# Shaping an antibody Fv against a bacterial DUF7768 protein

The target is a bacterial DUF7768 domain-containing protein.

Target sequence: MTNKEYRPLVYICSKYRGDIKTNVENARKYCRFAIENMTIPIAPHLLYPQFMNDDDPNERYLAVHTINYVLLGKCRVLWVFGKEFSDGMQREIDIAKRRKMKIRYFSEEKEEQA

Starting Fv, numbered sequentially along each chain: VH: QVQLQQSGPRLVRPSQTLSLTCAISGDSVSASGISWSWIRQSPSRGLEWLGRTKYKGSWIDDYAVSVKSRITVNPDTSRNQFTLQLNSVTPEDTALYYCARAESVLFQLGAYFDYWGQGTLVTVSS VL: QSALTQPASVSGSPGQSITISCTGTSSNPAFGDDLSWYQQHPDKAPKVLLYEVSKRPSGVSSRFSGSKSGNTASLTISGLQAEDQADYHCSSYLSPNNWVFGGGTKLTVL

Structure prediction before any mutation:
Amino acid sequence: MTNKEYRPLVYICSKYRGDIKTNVENARKYCRFAIENMTIPIAPHLLYPQFMNDDDPNERYLAVHTINYVLLGKCRVLWVFGKEFSDGMQREIDIAKRRKMKIRYFSEEKEEQA
Amino acid sequence: QVQLQQSGPRLVRPSQTLSLTCAISGDSVSASGISWSWIRQSPSRGLEWLGRTKYKGSWIDDYAVSVKSRITVNPDTSRNQFTLQLNSVTPEDTALYYCARAESVLFQLGAYFDYWGQGTLVTVSS
Amino acid sequence: QSALTQPASVSGSPGQSITISCTGTSSNPAFGDDLSWYQQHPDKAPKVLLYEVSKRPSGVSSRFSGSKSGNTASLTISGLQAEDQADYHCSSYLSPNNWVFGGGTKLTVL
């Protein structure tokens, strides 16, 4: 019997900067993949840029050192997508390693890697 | 690779409008997460940021307080360029003017100007 | 008011290490993360050397390193070379309408 009420929170770690349009579309696909795999995806880079001022250094500091940090700590698992990691992605991976969180690595095609 | 090419007159009379253009190749003036700035340099003031424009659903402009009443930075998507207009110039506006690009995204710490134009020396004198 | 203070000039001989300081105000919290350094050769546009205090963009030599202690940031150039002779500027992004630059430092390679 499956427990349909139980879905762990999963932090979606993927590229944002650079080709933002493509990276946002990919992040949405990764969140869809997480839904299909019985999780609740948390993707801050799909949400907070919509209403925070990315031209304000104080809001960027808040986003990185408070919002992402807290949300990552609320998630059970970090899911990392792609082969090359941005500075932001690497920061999230390093935090997850220090906290001994489970980390799963996926290709851009959503195939789990070793 | 991104390149910024400047153009515009090199001599402007006091009280007139200084107008410079920065043409962009290798990127779009409306690129997400990118801002386009004007910066000037003089012996008395060093490097001085003047203002920028950025596209995020609409055009967002920010100007330094010292020039806010006189400055406009205009994007032109059809020509992939942006312009500086500085009204009512005085000899104090004599400087070497640069356009510059900066990436500015919410989850990026450490903003900086990664590409600069070649510079345009503008003299304001009678 | 929130000026960034740099020494007007520094000098060194080839092979030496030199340090250029950039001092802000004690009340400027944006100074810590949004500090960058630029190299400017005569008649050329500035070129970024470091961002986020100590990070190097791709293509910048590891001879350039950065650090911060309190309200003072430092650019260190190790293994000084003749082509390092240039002006060096620090910069801090303080708010959406406020980017500041230091007064610049002229480095002479003897």

All structures and binding effects here are computed predictions that await experimental testing.

## The heavy-chain CDR-H3 tip and CDR-H2 charges

Trial 1 changes heavy-chain Phe107 to Arg and light-chain Lys55 to Tyr. Phe107, in CDR-H3, nestles among target Pro44, His45, Tyr48, Pro49, Ala63 and Asn68. Lys55, in CDR-L2, forms a salt bridge with target Asp87 but lies near the positive Arg91.

Introducing the pair sharply decreases predicted affinity, and no reliable bound structure emerges. Burying a charge in a largely nonpolar pocket is a plausible cause, although the light-chain mutation may contribute.

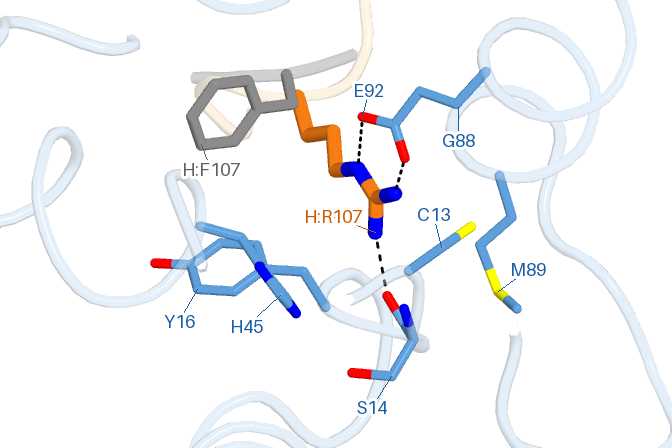
Heavy-chain Phe107 to Arg, with the old side chain in gray, the new one in orange and target residues, including Tyr16, His45 and Met89, in blue. These views use one predicted model apiece and draw its polar contacts as dashes; the text counts only contacts that most of the models share.

Trial 2 changes heavy-chain Lys54 to Tyr and Lys56 to Tyr in CDR-H2. Both lysines form salt bridges with target Asp54, and Lys54 also pairs with Asp55.

The variant's predicted grip loosens greatly. Its placement is uncertain, but neutral tyrosines presumably cannot replace the attraction between the lysines and this acidic loop.

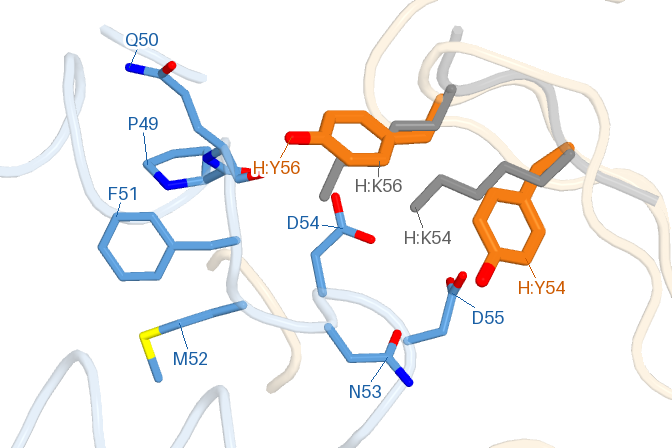
Heavy-chain Lys54 to Tyr and Lys56 to Tyr, superimposed on the earlier design's pose near target Asn53, Asp54 and Asp55.

Trial 3 changes heavy-chain Lys56 to Arg and Leu109 to His. Lys56 pairs with target Asp54, while Leu109, in CDR-H3, rests against target Val64 and His65.

The outcome is a strongly destabilized complex in the prediction, with no dependable contacts to inspect. Arginine keeps the charge, so suspicion falls on the fit of the histidine ring, but neither mutation is tested alone.

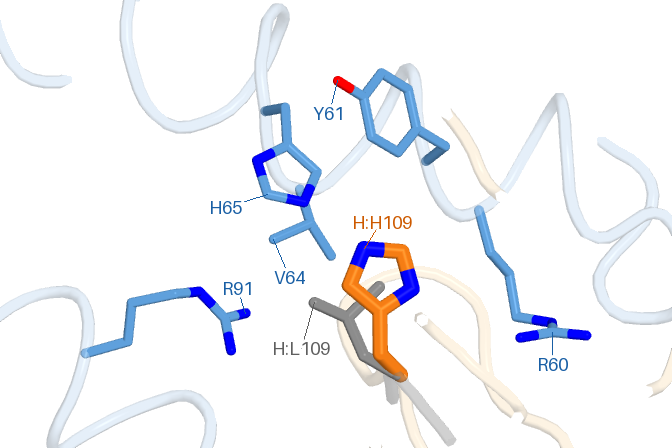
Heavy-chain Leu109 to His, with target Arg60, Val64 and His65.

Trial 4 changes heavy-chain Val105 to Arg and Leu109 to Glu. Within CDR-H3, the valine touches target Tyr16 and the leucine touches Val64 and His65.

With this variant, binding is expected to fall far below that of the best design so far. No convincing pose is found, perhaps because both mutations put charges where nonpolar side chains were packed.

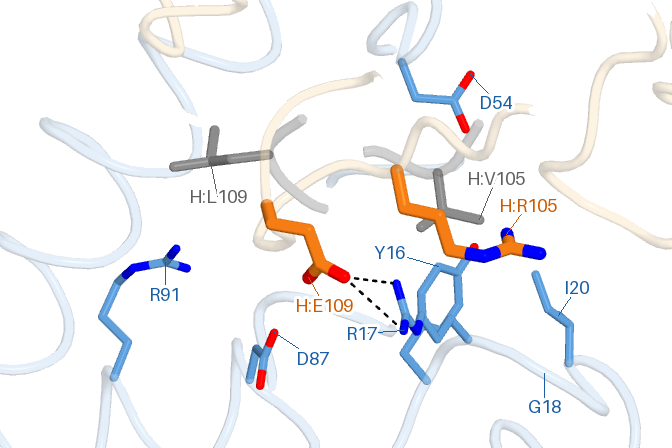
Heavy-chain Val105 to Arg and Leu109 to Glu, with target Tyr16, Arg17, Asp87 and Arg91.

Trial 5 changes heavy-chain Arg52 to Gly and Val105 to Ala. Arg52, in CDR-H2, forms a salt bridge with target Asp55, and Val105 leans on target Tyr16.

Introducing these smaller residues greatly lowers predicted affinity and leaves the binding geometry unresolved. Lost charge pairing, reduced packing or a looser backbone could each be responsible.

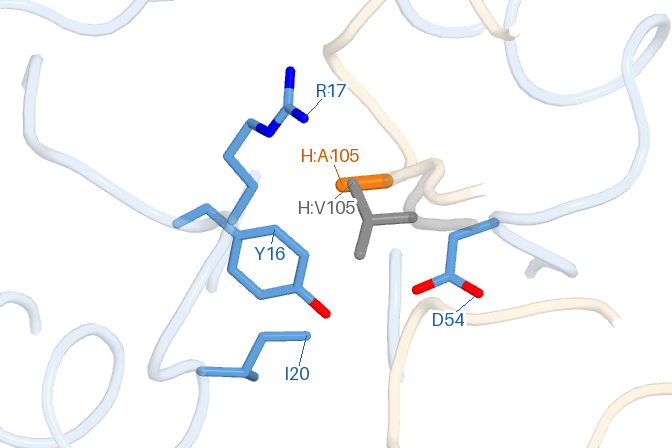
Heavy-chain Val105 to Ala, with target Tyr16, Arg17 and Ile20.

## CDR-H3 and the light-chain tyrosines

Trial 6 changes heavy-chain Phe107 to Leu and light-chain Tyr51 to Phe. Phe107 fills the pocket around target His45 and Tyr48, while the framework residue Tyr51 hydrogen-bonds to target Asp87.

The modelled grip loosens. Leu107 reaches only target Tyr16 and His45, Phe51 merely grazes Asp87, and light-chain Tyr93 stops packing against target Asp55. An underfilled pocket and a missing hydroxyl are both likely costs.

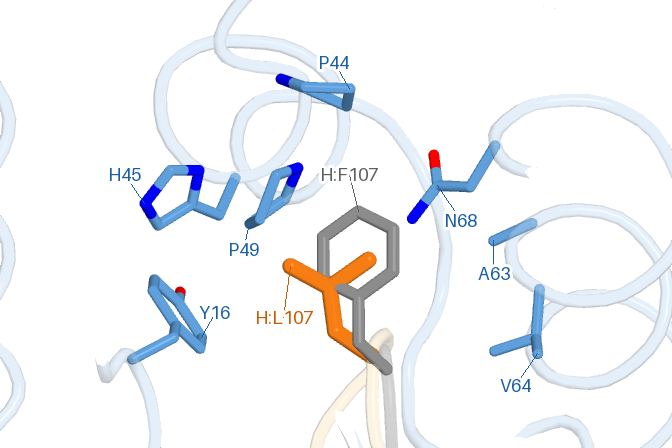
Heavy-chain Phe107 to Leu, with target Tyr16, Pro44, His45 and Ala63.

Trial 7 changes heavy-chain Val105 to His and light-chain Tyr93 to Phe. Val105 contacts target Tyr16. Tyr93, in CDR-L3, lies against target Asp55 and Pro57 and hydrogen-bonds to the Asp55 backbone.

The computed outcome leaves the complex about as stable as before. His105 extends its reach to target Arg17 and Ile20, Phe93 keeps its packing but loses the hydrogen bond, and heavy-chain Phe107 loses touch with target Pro49. Gains and losses may cancel, and the starting design is retained.

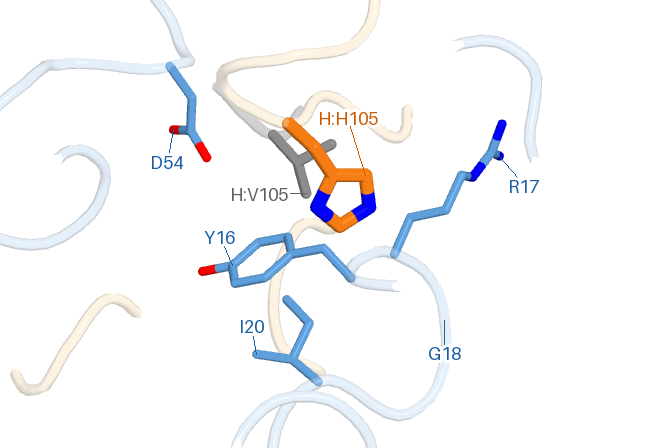
Heavy-chain Val105 to His, with target Tyr16, Arg17 and Ile20.

## The target loops around Asp54 and Arg17

Trial 8 changes heavy-chain Lys54 to Tyr and Ala111 to Glu. Lys54 pairs with target Asp54 and Asp55, whereas Ala111, in CDR-H3, only brushes target Arg60.

Once both mutations are made, binding is expected to drop steeply, and the model cannot place the Fv reliably. The shared loss of Lys54 here and in trial 2 suggests that its charge matters, although neither trial isolates it.

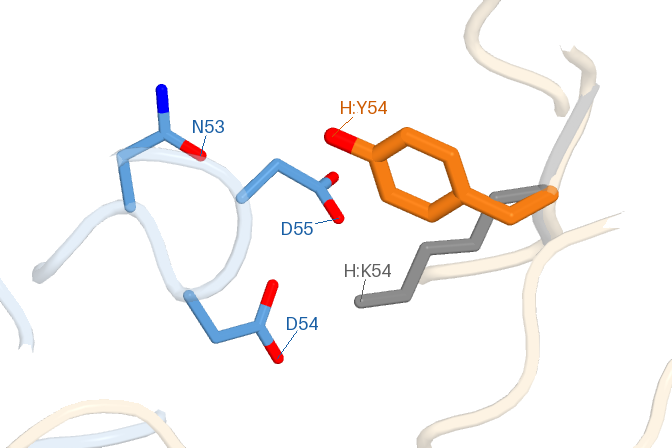
Heavy-chain Lys54 to Tyr, overlaid on the earlier design's pose beside target Asn53, Asp54 and Asp55.

Trial 9 changes only heavy-chain Glu103 to Lys. This CDR-H3 glutamate forms a salt bridge with target Arg17 and a hydrogen bond to the Gly18 backbone.

Introducing the lysine severely reduces predicted affinity. No trustworthy structure results, but the charge reversal probably turns attraction to Arg17 into repulsion.

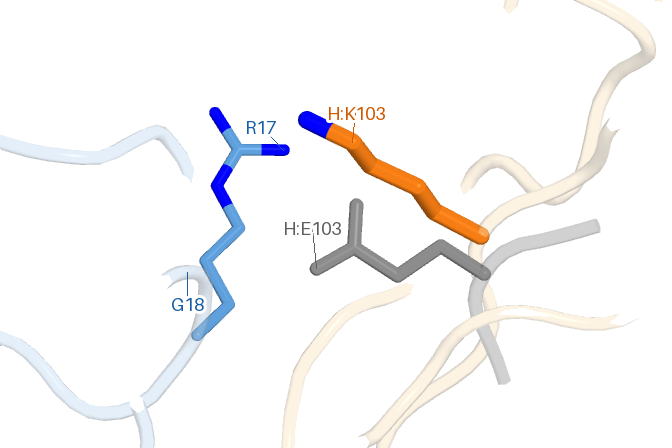
Heavy-chain Glu103 to Lys, with target Arg17 and Gly18.

Trial 10 changes only heavy-chain Val105 to Trp. The valine's packing partner is target Tyr16.

The predicted grip tightens, and this variant becomes the best design so far. Trp105 spreads across target Tyr16, Arg17, Gly18 and Ile20. Its broad ring apparently covers enough of the loop to outweigh the packing lost between heavy-chain Phe107 and target Pro49, and between light-chain Tyr93 and target Asp55. Heavy-chain Asp62 also no longer sits close to the like-charged Asp55, which may help.

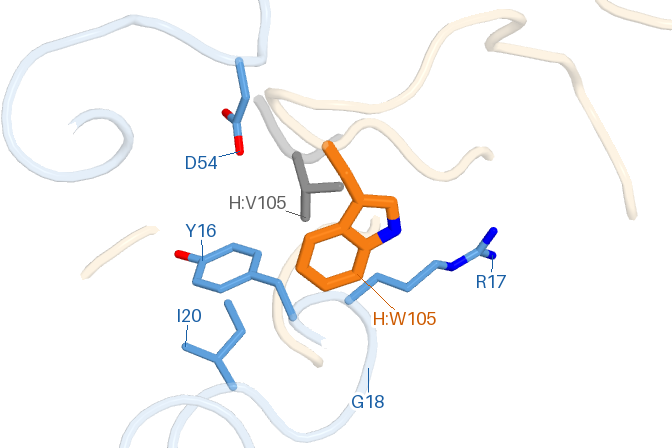
Heavy-chain Val105 to Trp, with target Tyr16, Arg17, Gly18 and Ile20.

## The light-chain rim

Trial 11, with Trp105 carried forward, changes light-chain Asp33 to Tyr. In the current model, this CDR-L1 aspartate touches target Tyr61 and hydrogen-bonds to His65.

The outcome is essentially unchanged predicted stability, so the mutation is set aside. Tyr33 still meets Tyr61 but gives up the hydrogen bond, while heavy-chain Phe107 gains contact with target Ile67. The trade appears to be even.

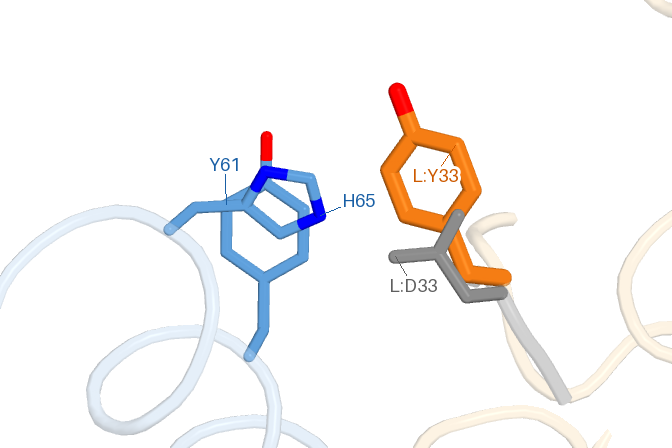
Light-chain Asp33 to Tyr, with target Tyr61 and His65.

Trial 12 changes light-chain Pro57 to His in CDR-L2 and Asn97 to Thr in CDR-L3. Neither original residue touches the target consistently.

Binding is expected to stay level with the best design so far, and neither mutation is kept. Light-chain Tyr93 regains its packing against target Asp55, but the new side chains make no lasting contact, which probably explains the result.

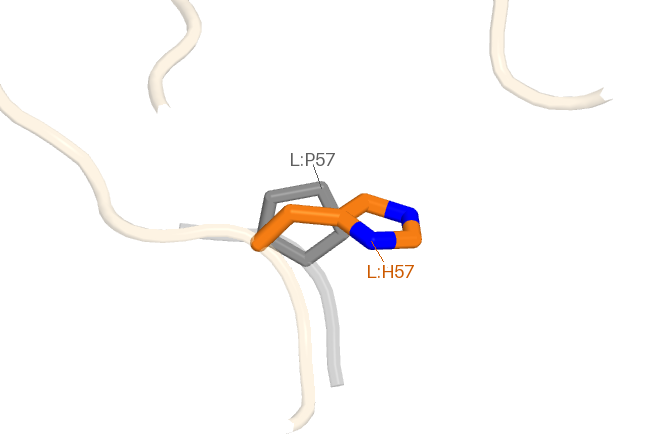
Light-chain Pro57 to His, with no target residue near enough to show.

Trial 13 changes heavy-chain Ile60 to Lys and light-chain Asp33 to Tyr. Ile60, in CDR-H2, skims target Asp55, while Asp33 engages target Tyr61 and His65.

Introducing the pair leaves predicted affinity about the same, so it is not adopted. Lys60 finds no steady partner, and Tyr33 lies against Tyr61 and His65 without the hydrogen bond. New packing of heavy-chain Phe107 on target Ile67 and heavy-chain Gln108 on target Gly88 may be offset by heavy-chain Asp62 approaching Asp55 again.

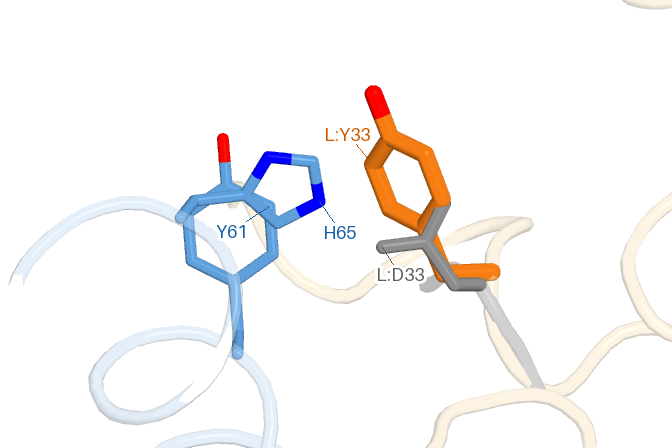
Light-chain Asp33 to Tyr, beside target Tyr61 and His65.

## Contacts around target Arg60 and Asp87

Trial 14 changes heavy-chain Ser32 to Phe and Ser104 to Asp. Ser32, in CDR-H1, touches target Ile20, and Ser104, in CDR-H3, hydrogen-bonds to the backbone of target Asp54.

The computed grip loosens drastically, with no well-defined pose. The phenylalanine may crowd Ile20, or the new aspartate may be repelled by the target's acidic loop.

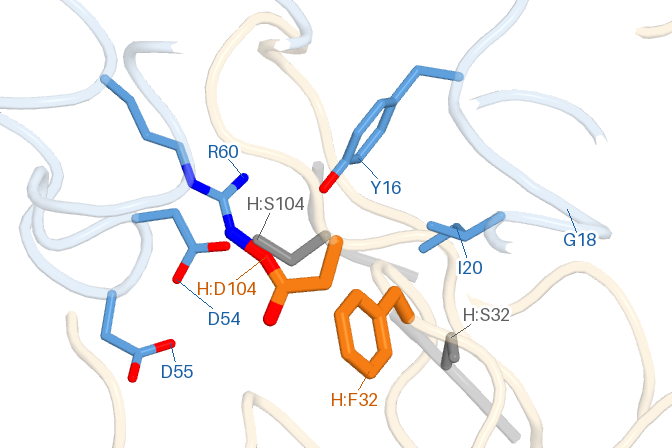
Heavy-chain Ser32 to Phe and Ser104 to Asp, with target Ile20, Asp54, Asp55 and Arg60.

Trial 15 changes heavy-chain Gln108 to Glu and Leu109 to Ser. At this stage, Gln108 touches target Asp87 and uses its backbone to hydrogen-bond to Arg60. Leu109 rests on target Arg60, Val64 and His65.

The predicted outcome is a more stable complex, and both mutations are carried forward. Glu108 lies against target Arg17 and hydrogen-bonds to Ser86 and the backbone of Asp87 and Gly88. Ser109 hydrogen-bonds to Asp87, and heavy-chain Phe107 gains contacts with target Ile67 and Arg91. Meanwhile, heavy-chain Leu106 leaves target Ala63, and light-chain Glu52 loses its salt bridge to Arg91.

Target Asp87 and Gly88 begin a helix, where exposed backbone NH groups typically welcome a carboxylate. Serine may suit position 109 because it is small enough to join this network, unlike the histidine and glutamate tried earlier. The contributions of the two mutations cannot be separated.

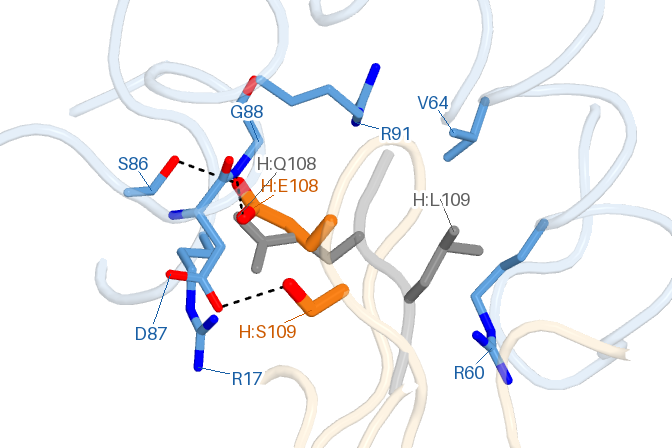
Heavy-chain Gln108 to Glu and Leu109 to Ser, with target Arg17, Ser86, Asp87 and Gly88.

Trial 16 changes heavy-chain Glu108 to Ala and light-chain Leu94 to Ile. Glu108 bonds to target Ser86, Asp87 and Gly88, while Leu94, in CDR-L3, has only glancing contact with target Pro57 and Asn58.

For this variant, binding is expected to decrease greatly relative to the best design so far, so Glu108 and Leu94 stay. Ala108 scarcely reaches target Arg17, Val64 and Gly88, and Ile94 remains peripheral. Losing the glutamate's hydrogen bonds is the likelier cause, despite some contacts recovered elsewhere.

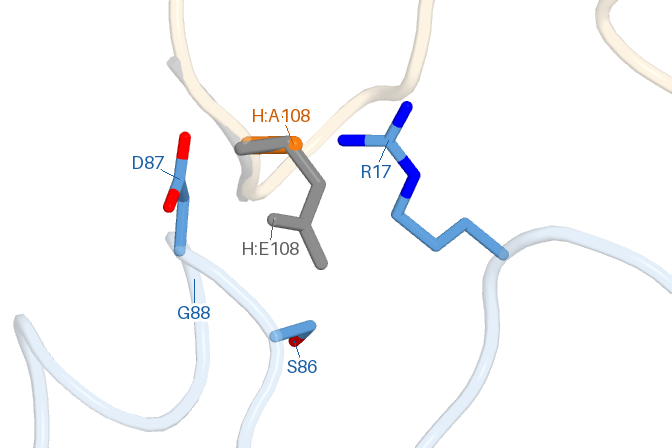
Heavy-chain Glu108 to Ala, with target Arg17, Ser86, Asp87 and Gly88.

Trial 17 changes light-chain Asp33 to Tyr and Ser95 to Gly. Asp33 touches target Tyr61 and His65, hydrogen-bonding to the latter. Ser95, in CDR-L3, just brushes target Asp55 and Pro57.

Introducing these mutations increases predicted affinity, and both are kept. Tyr33 now lies along target Arg60, Tyr61 and Val64, while Gly95 remains marginal. Heavy-chain Arg52 pairs with target Asp55 again, heavy-chain Ser104 trades a hydrogen bond to Arg60 for packing, and heavy-chain Leu106 loses contact with target Tyr48.

Tyr33 brings no clear benefit in trials 11 and 13, so context seems to matter. Shortening heavy-chain Leu109 may have freed Arg60 and Val64 for the ring, or Gly95 may let the light chain settle differently.

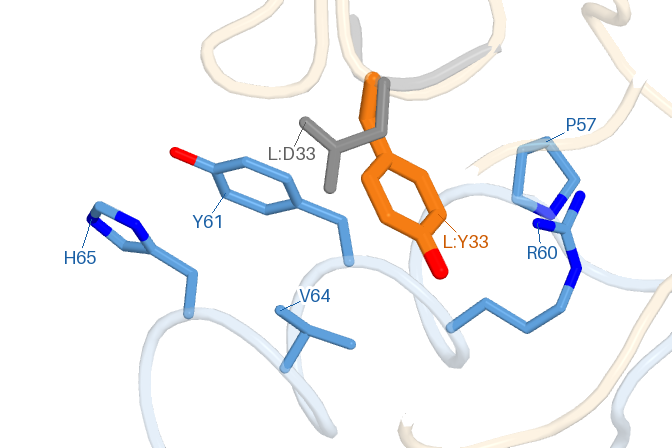
Light-chain Asp33 to Tyr, with target Arg60, Tyr61, Val64 and His65.

## The whole interface

The best design overall comes from trial 17. It carries heavy-chain Val105 to Trp, Gln108 to Glu and Leu109 to Ser, with light-chain Asp33 to Tyr and Ser95 to Gly. Its interface is modelled with confidence, and its predicted binding is far better than that of the starting Fv.

Final sequence: VH: QVQLQQSGPRLVRPSQTLSLTCAISGDSVSASGISWSWIRQSPSRGLEWLGRTKYKGSWIDDYAVSVKSRITVNPDTSRNQFTLQLNSVTPEDTALYYCARAESWLFESGAYFDYWGQGTLVTVSS VL: QSALTQPASVSGSPGQSITISCTGTSSNPAFGYDLSWYQQHPDKAPKVLLYEVSKRPSGVSSRFSGSKSGNTASLTISGLQAEDQADYHCSSYLGPNNWVFGGGTKLTVL

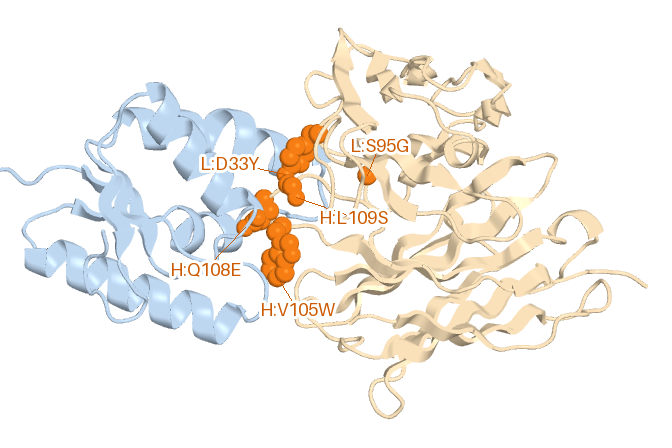
The final complex, with the target in pale blue, the binder in pale orange and the side chains that differ from the start as orange spheres.

The predictions favor a hydrophobic center on heavy-chain CDR-H3. This means a broad aromatic ring at 105 over target Tyr16 to Ile20, the unvaried Leu106 against target Pro49 and Met52, and phenylalanine at 107 in the pocket by target His45 and Tyr48. On either side, they favor glutamate at heavy-chain 103 for target Arg17, and glutamate at 108 together with a small hydrogen-bond donor at 109 for target Ser86 to Gly88.

Around this center, the favored designs keep heavy-chain Arg52, Lys54 and Lys56 facing target Asp54 and Asp55. Light-chain Asp34 pairs with target Arg60, and light-chain Tyr51 and Tyr93 supply hydrogen bonds. Tyrosine at light-chain 33 is favored only in the design that also has light-chain Gly95 and the remodelled CDR-H3.

The predictions argue most directly against a positive charge at heavy-chain 103. Paired mutations also warn against removing the CDR-H2 positive charges, shrinking or charging heavy-chain 105 and 107, making heavy-chain 104 acidic, or trimming heavy-chain Glu108 to alanine.